# Mutating an antibody Fv against a VbhA antitoxin domain

The target was a VbhA antitoxin domain-containing protein from Pseudomonadaceae. Its site comprised an arginine-rich helical stretch and neighbouring helix and loop residues.

Target sequence: MTGTQVRQQLLEAEARTWLRKGYTSPERIEELREFIGKKRGSAAVEQLVEEMRRQWGRRRDWLTPGGDGA

Starting Fv: VH: EVKLEESGGGLVQPGGSMKLSCVASGITFSDSRMSWVRQSPEKGLEWVAEILKKSQNYATHYAASVKGRFTISRDDSKSSVYLQMNNLRPEDTGIYYCTTDSKTNGAMEYWGQGTSLTVSS VL: DIVLTQSPASLAVSLGQRATISCRASESPSGNVFEEMNWFQQRPGQPPKLLIYAVSSLHSGVPARFSGSGSGTDFSLNIHPMEEDDTAMYFCQQEHNNVWTFGGGTKLEIK

This is the structural model for those sequences.
Amino acid sequence: MTGTQVRQQLLEAEARTWLRKGYTSPERIEELREFIGKKRGSAAVEQLVEEMRRQWGRRRDWLTPGGDGA
Amino acid sequence: EVKLEESGGGLVQPGGSMKLSCVASGITFSDSRMSWVRQSPEKGLEWVAEILKKSQNYATHYAASVKGRFTISRDDSKSSVYLQMNNLRPEDTGIYYCTTDSKTNGAMEYWGQGTSLTVSS
Amino acid sequence: DIVLTQSPASLAVSLGQRATISCRASESPSGNVFEEMNWFQQRPGQPPKLLIYAVSSLHSGVPARFSGSGSGTDFSLNIHPMEEDDTAMYFCQQEHNNVWTFGGGTKLEIK
């Protein structure tokens, strides 16, 4: 597994974590942007939100009651 | 390459029963969600039922129009999904497609060619 | 369940011109910024093919002349420039609470 693959897997896992916490509303996303933007800069927060968008589209694979163990 | 092949359609009288099958290849079947979607001139495309993958305990969901009459099932050892249809009505007439969702985007990416069901007296 | 209403039901467009197909959802998931809408093309005698997912993302191999847009309850598919191969039925689709729904379809033809 390459360093790029590891970074992508960590990004995916982080995005899923925020989505599991319910970060899907405009208010919660702005909260995330402020928090992450202060810690990691604007490019990192946009990368994370973009990944959250992708993981939300796939949510039926990993975000269902009783289906999170895969 | 992914292939889905439906079979089991035909002519049946109202009140009758029919079982459709779909065999899949080119996917990791036990890690795939499967659906049936039907099409008629009157209603266009209509989702019928889905069965989730092994890690999701094979949970099932049905369209309201077929709930209680249709049963979706699967046999992962045969890479197959089935649709048992009971108490058939003329409005169940159509082409029945087997579909599976994309692992990259979650949309219904792969479709079979369909099998035809006609419910007529 | 969400009802998807497509308009127009039929559309004829000259080669090279723009075709616009609308899809209106009966409700939107309140407060969710991650909008969902899929579009399918179906040529005569063929199964549907995925064109667009997540409102505006082109599926692999789909030409850039297809584009999707929208938010809330109002979504559209654009084809520009219109080509002969684009003569087909077009369907929008959404999933909500484990129920998938399709629009009624739009027949697109060359004028």

All structures were modelled and all binding effects predicted from them, with nothing measured. Numbering is sequential along each chain. Binder residues are marked heavy or light, and unmarked residues are the target's. The parent means the best design so far.

## 1. Heavy R33L/light E36Q

No effect on affinity was predicted for heavy R33L/light E36Q, and neither mutation was kept. Heavy Leu33 still lay against Arg60, shedding arginine's like charge but also its hydrogen bond and Asp61 salt bridge. Light Gln36 exchanged an Arg59 salt bridge for contact with Gly57. Gains and losses may have cancelled.

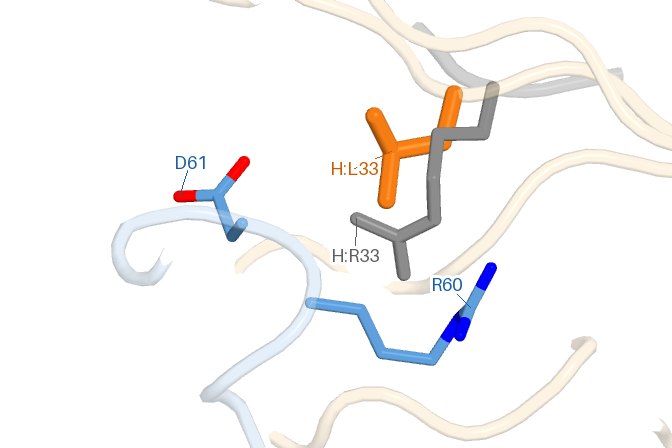
Heavy R33L near Arg60 and Asp61, with the old side chain gray, the new one orange and target residues blue. The close-ups each come from a single predicted structure, whose polar contacts are dashed; the description keeps to bonds found in a majority of the models.

## 2. Heavy Q56R/light E95D

Modelling suggested that heavy Q56R/light E95D gained affinity, and this mutant became the parent. In CDR-H2, heavy Arg56 kept glutamine's hydrogen bond to the Arg60 backbone, added one to the Leu63 backbone and rested against Asp61 and Trp62. In CDR-L3, the shorter light Asp95 paired with Arg60 as well as Arg59. Together these apparently outweighed the loss of salt bridges from heavy Arg33 and heavy Lys53 to Asp61.

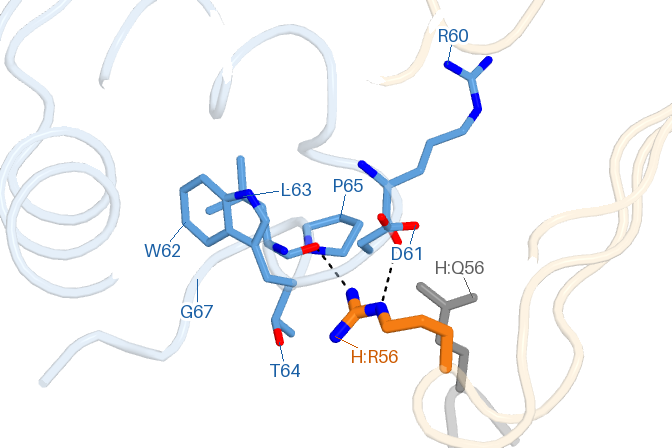
Heavy Q56R beside the target segment from Arg60 to Pro65.

## 3. Heavy R33E/N105W

With heavy R33E/N105W, binding was expected to weaken sharply, so the parent stood. Heavy Arg33 had lain against Arg60, while heavy Asn105 grazed Arg54, Gly57 and Arg58. The mutant could not be placed reliably on the target, leaving the cause unresolved.

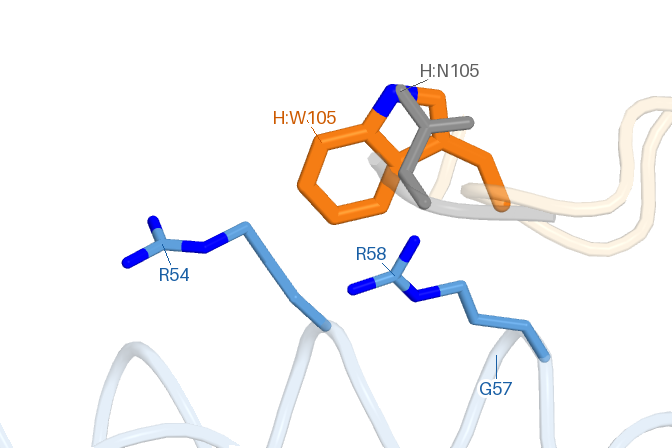
Heavy N105W with Arg54, Gly57 and Arg58.

## 4. Heavy L52V/G106I

Heavy L52V/G106I was predicted to reduce affinity greatly and was dropped. Neither new residue held a stable contact, and the salt bridge from light Glu36 to Arg59 disappeared. Valine may have been too short to reach Arg60 as leucine had, or isoleucine too bulky where glycine had skimmed Gly57 and Arg58.

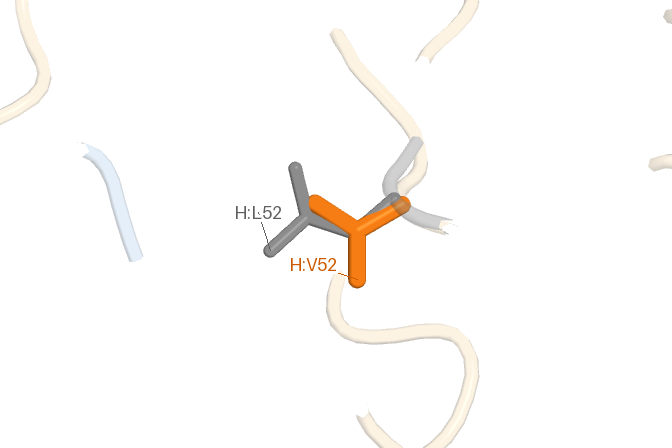
Heavy L52V, with the old binder overlaid on the new pose and no target residue close enough to draw.

## 5. Heavy T104S/N105G

With heavy T104S/N105G in place, modelled binding was weaker, and the parent was retained. Both CDR-H3 positions touched the target only faintly before and after, although light Asn98 lost a backbone hydrogen bond to Arg60. Smaller side chains may have loosened the loop.

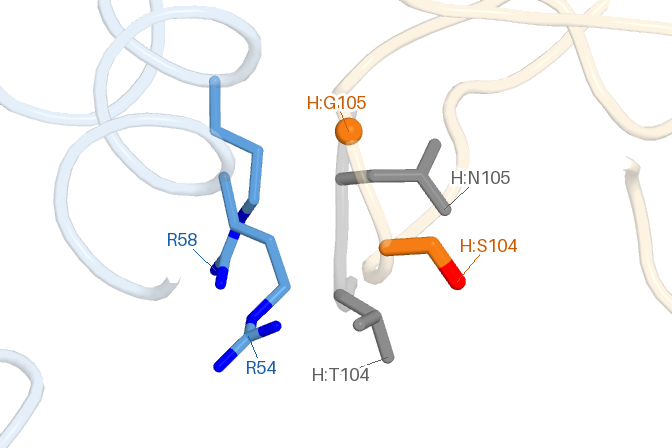
Heavy T104S/N105G near Arg54 and Arg58.

## 6. Heavy L52F/light F34M

The predicted effect of heavy L52F/light F34M was detrimental, so it was discarded. Heavy Phe52 still met Arg60. Light Met34 reached the same largely hydrophobic patch as phenylalanine (Leu19, Thr24, Ile29, Met52, Arg53 and Trp56) and added a backbone hydrogen bond to Thr24. A rigid ring may fill this patch better, though heavy Phe52 could equally have been responsible.

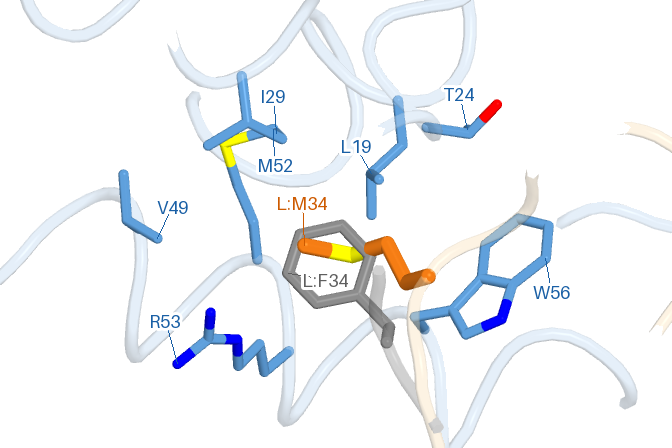
Light F34M among Leu19, Thr24, Ile29, Met52, Arg53 and Trp56.

## 7. Heavy R56F/K103R

Modelling indicated that heavy R56F/K103R lost affinity, and the parent stayed. Heavy Phe56 spread along Asp61 to Pro65 but could not donate arginine's hydrogen bonds to the Arg60 and Leu63 backbone. Heavy Arg103 kept lysine's backbone bond to Arg58. Broader packing seemed a poor substitute for polar anchoring.

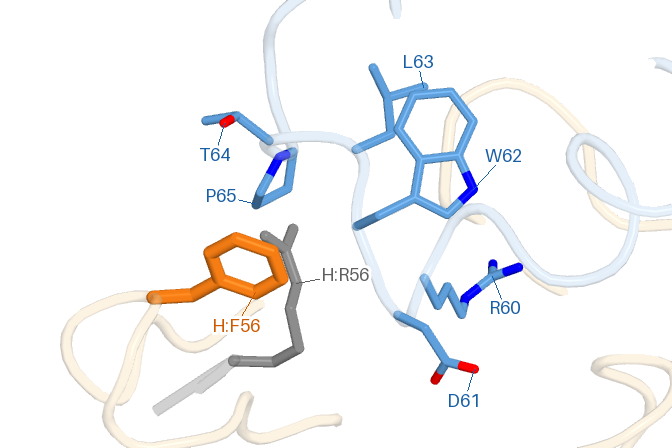
Heavy R56F along Arg60 to Pro65.

## 8. Heavy N105H/light E36Q

Heavy N105H/light E36Q was expected to strengthen binding and became the parent. Heavy His105 settled against Arg54, which asparagine had only brushed. Light Gln36 gave up the Arg59 salt bridge but stayed on Trp56, met Gly57 and hydrogen-bonded to the Arg53 backbone, plausibly through the amide donor that glutamate lacks. Neither mutation was tested alone.

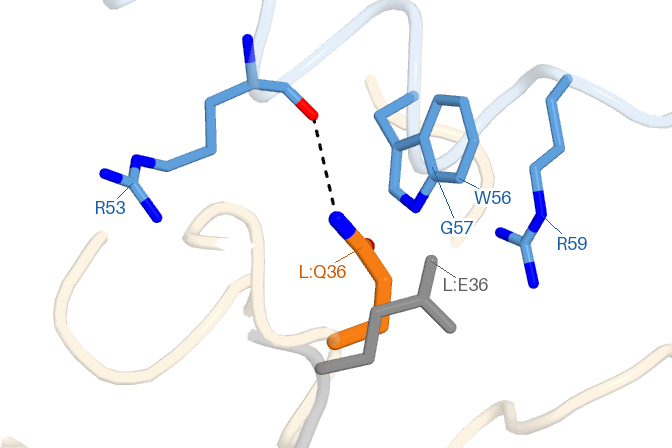
Light E36Q with Arg53, Trp56, Gly57 and Arg59.

## 9. Heavy G106N/light G31N

Heavy G106N/light G31N was predicted to lower affinity severely and was not kept. Replacing glycines at the edge of contact, heavy Asn106 hydrogen-bonded to the Gly57 backbone and light Asn31 to that of Thr24. However, light Val33 lost its backbone bond to Thr24, heavy His105 left Arg54 and light Asn32 left Trp56. The added side chains may have distorted their loops.

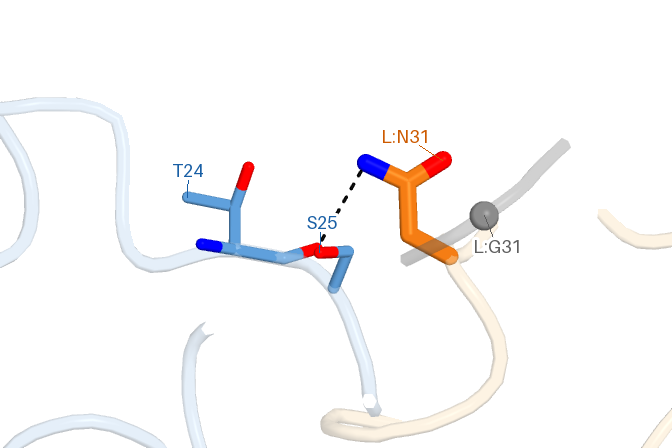
Light G31N beside Thr24 and Ser25.

## 10. Heavy R33L/T104D

With heavy R33L/T104D, computed binding was weaker than the parent's, and the mutant was dropped. Heavy Leu33 preserved contact with Arg60, but heavy Asp104 formed no salt bridge despite the nearby arginines. Heavy His105 lost Arg54, light Gln36 lost Trp56 and light Ala54 lost Arg53, suggesting a poorer fit along the helix.

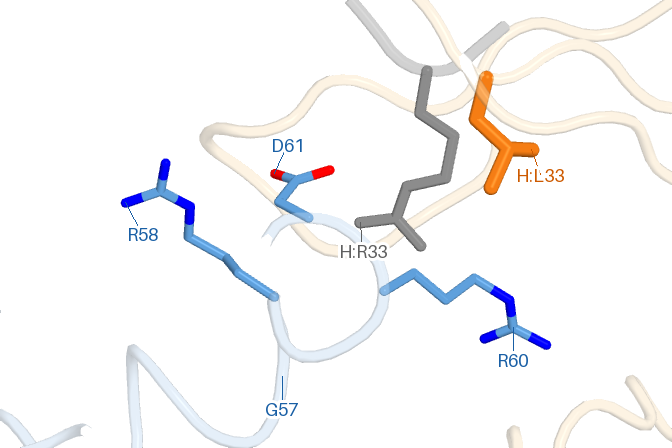
Heavy R33L with Gly57, Arg58, Arg60 and Asp61.

## 11. Heavy K103R/H105T

Heavy K103R/H105T had a detrimental predicted effect, leaving the parent unchanged. Heavy Arg103 again kept the backbone bond to Arg58, while heavy Thr105 only grazed Arg58. Losing histidine's ring against Arg54 was a plausible cost, although heavy K103R had also appeared in mutant 7.

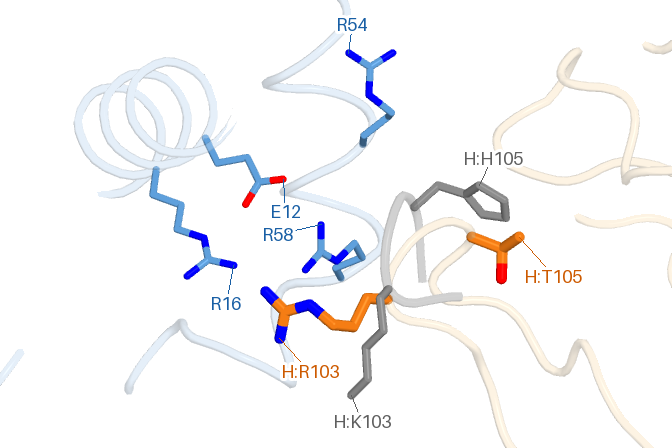
Heavy K103R/H105T with Glu12, Arg16, Arg54 and Arg58.

## 12. Heavy R33L/light P29S

Modelling suggested that heavy R33L/light P29S gained affinity, making it the parent. Heavy Leu33 lay against Arg60 without arginine's like charge. Heavy Lys103 gained a salt bridge to Asp61, and light Asn98 a hydrogen bond to Arg59. Light position 29 had no stable contact either way. Since heavy R33L had not improved mutants 1 or 10, any benefit seemed to depend on its context.

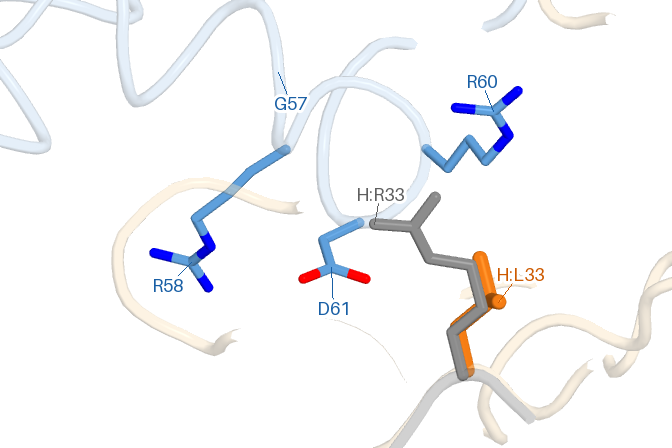
Heavy R33L near Gly57, Arg58, Arg60 and Asp61.

## 13. Heavy S32Y/light H59N

With heavy S32Y/light H59N, binding was expected to persist unchanged, and the parent stood. Neither position engaged the target consistently before or after, which probably explained the tolerance.

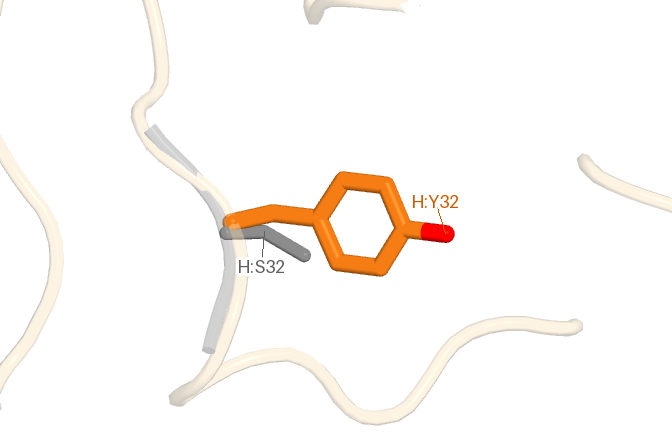
Heavy S32Y, with no target residue near enough to draw.

## 14. Heavy D101N/T104Y

Heavy D101N/T104Y was predicted to preserve affinity and was not adopted. Heavy position 101 stayed out of stable contact. Heavy Tyr104 lay against Arg54 and hydrogen-bonded to it, where threonine had scarcely reached. The contacts did not explain why this brought no gain.

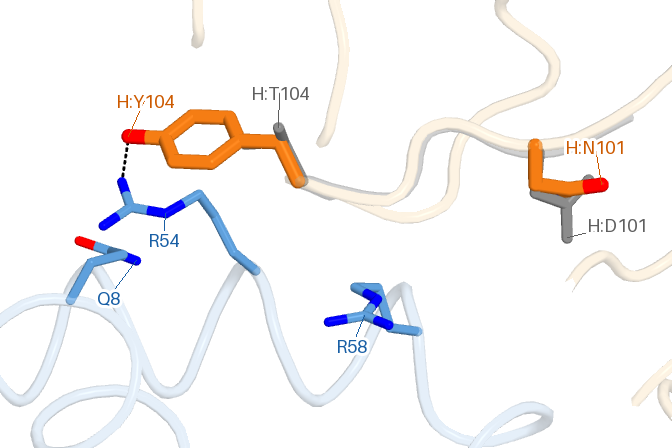
Heavy D101N/T104Y with Gln8, Arg54 and Arg58.

## 15. Heavy T104Y/light H59N

With heavy T104Y/light H59N, modelled binding roughly matched the parent's, so the parent remained. Heavy Tyr104 made the same Arg54 contacts, and light Asn59 stayed clear of the target. In both pairings, tyrosine seemed tolerated without being helpful.

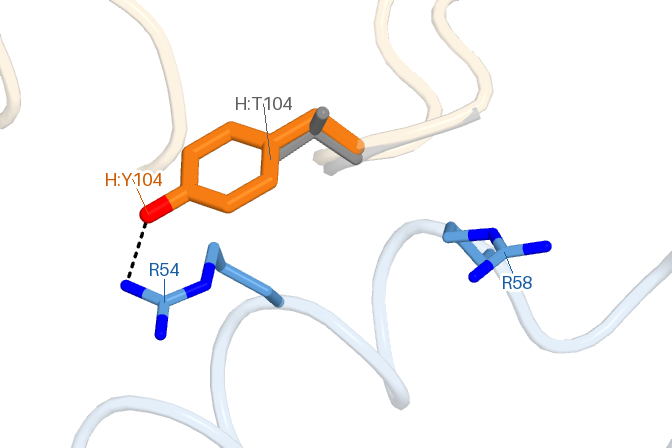
Heavy T104Y beside Arg54 and Arg58.

## What this target wants from a binder

Mutant 12 was the best overall, carrying heavy R33L/Q56R/N105H and light P29S/E36Q/E95D. Its interface was confidently modelled, and its predicted binding far exceeded that of the starting Fv.

Final Fv: VH: EVKLEESGGGLVQPGGSMKLSCVASGITFSDSLMSWVRQSPEKGLEWVAEILKKSRNYATHYAASVKGRFTISRDDSKSSVYLQMNNLRPEDTGIYYCTTDSKTHGAMEYWGQGTSLTVSS VL: DIVLTQSPASLAVSLGQRATISCRASESSSGNVFEQMNWFQQRPGQPPKLLIYAVSSLHSGVPARFSGSGSGTDFSLNIHPMEEDDTAMYFCQQDHNNVWTFGGGTKLEIK

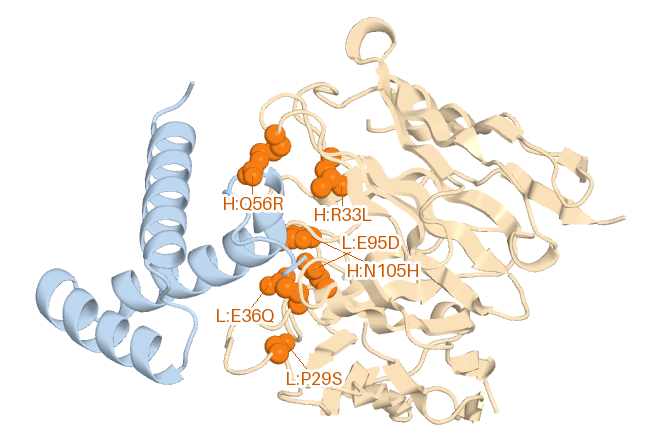
The final complex, with the target pale blue, the binder pale orange and side chains changed from the start as orange spheres.

The predictions favored acids at light Asp95, facing Arg59 and Arg60, and heavy Glu50, facing Arg60, with heavy Leu33, heavy Leu52 and light Trp100 packed against Arg60. They favored a long hydrogen-bond donor, heavy Arg56, along the backbone near Leu63, and heavy Lys103 by Asp61. Elsewhere, the preferred design placed aromatic light Phe34 in the hydrophobic patch, neutral light Gln36 by the Arg53 backbone and the heavy His105 ring against Arg54.

Because mutations came in pairs, these preferences remain inferences. The predictions argued most strongly against mutants that replaced heavy Gly106 or light Gly31, or combined heavy Glu33 with heavy Trp105. They also disfavored those that shrank heavy position 105, put arginine at heavy position 103 or removed heavy Arg56. Extra acids and hydrogen bonds did not reliably help, even on this basic surface.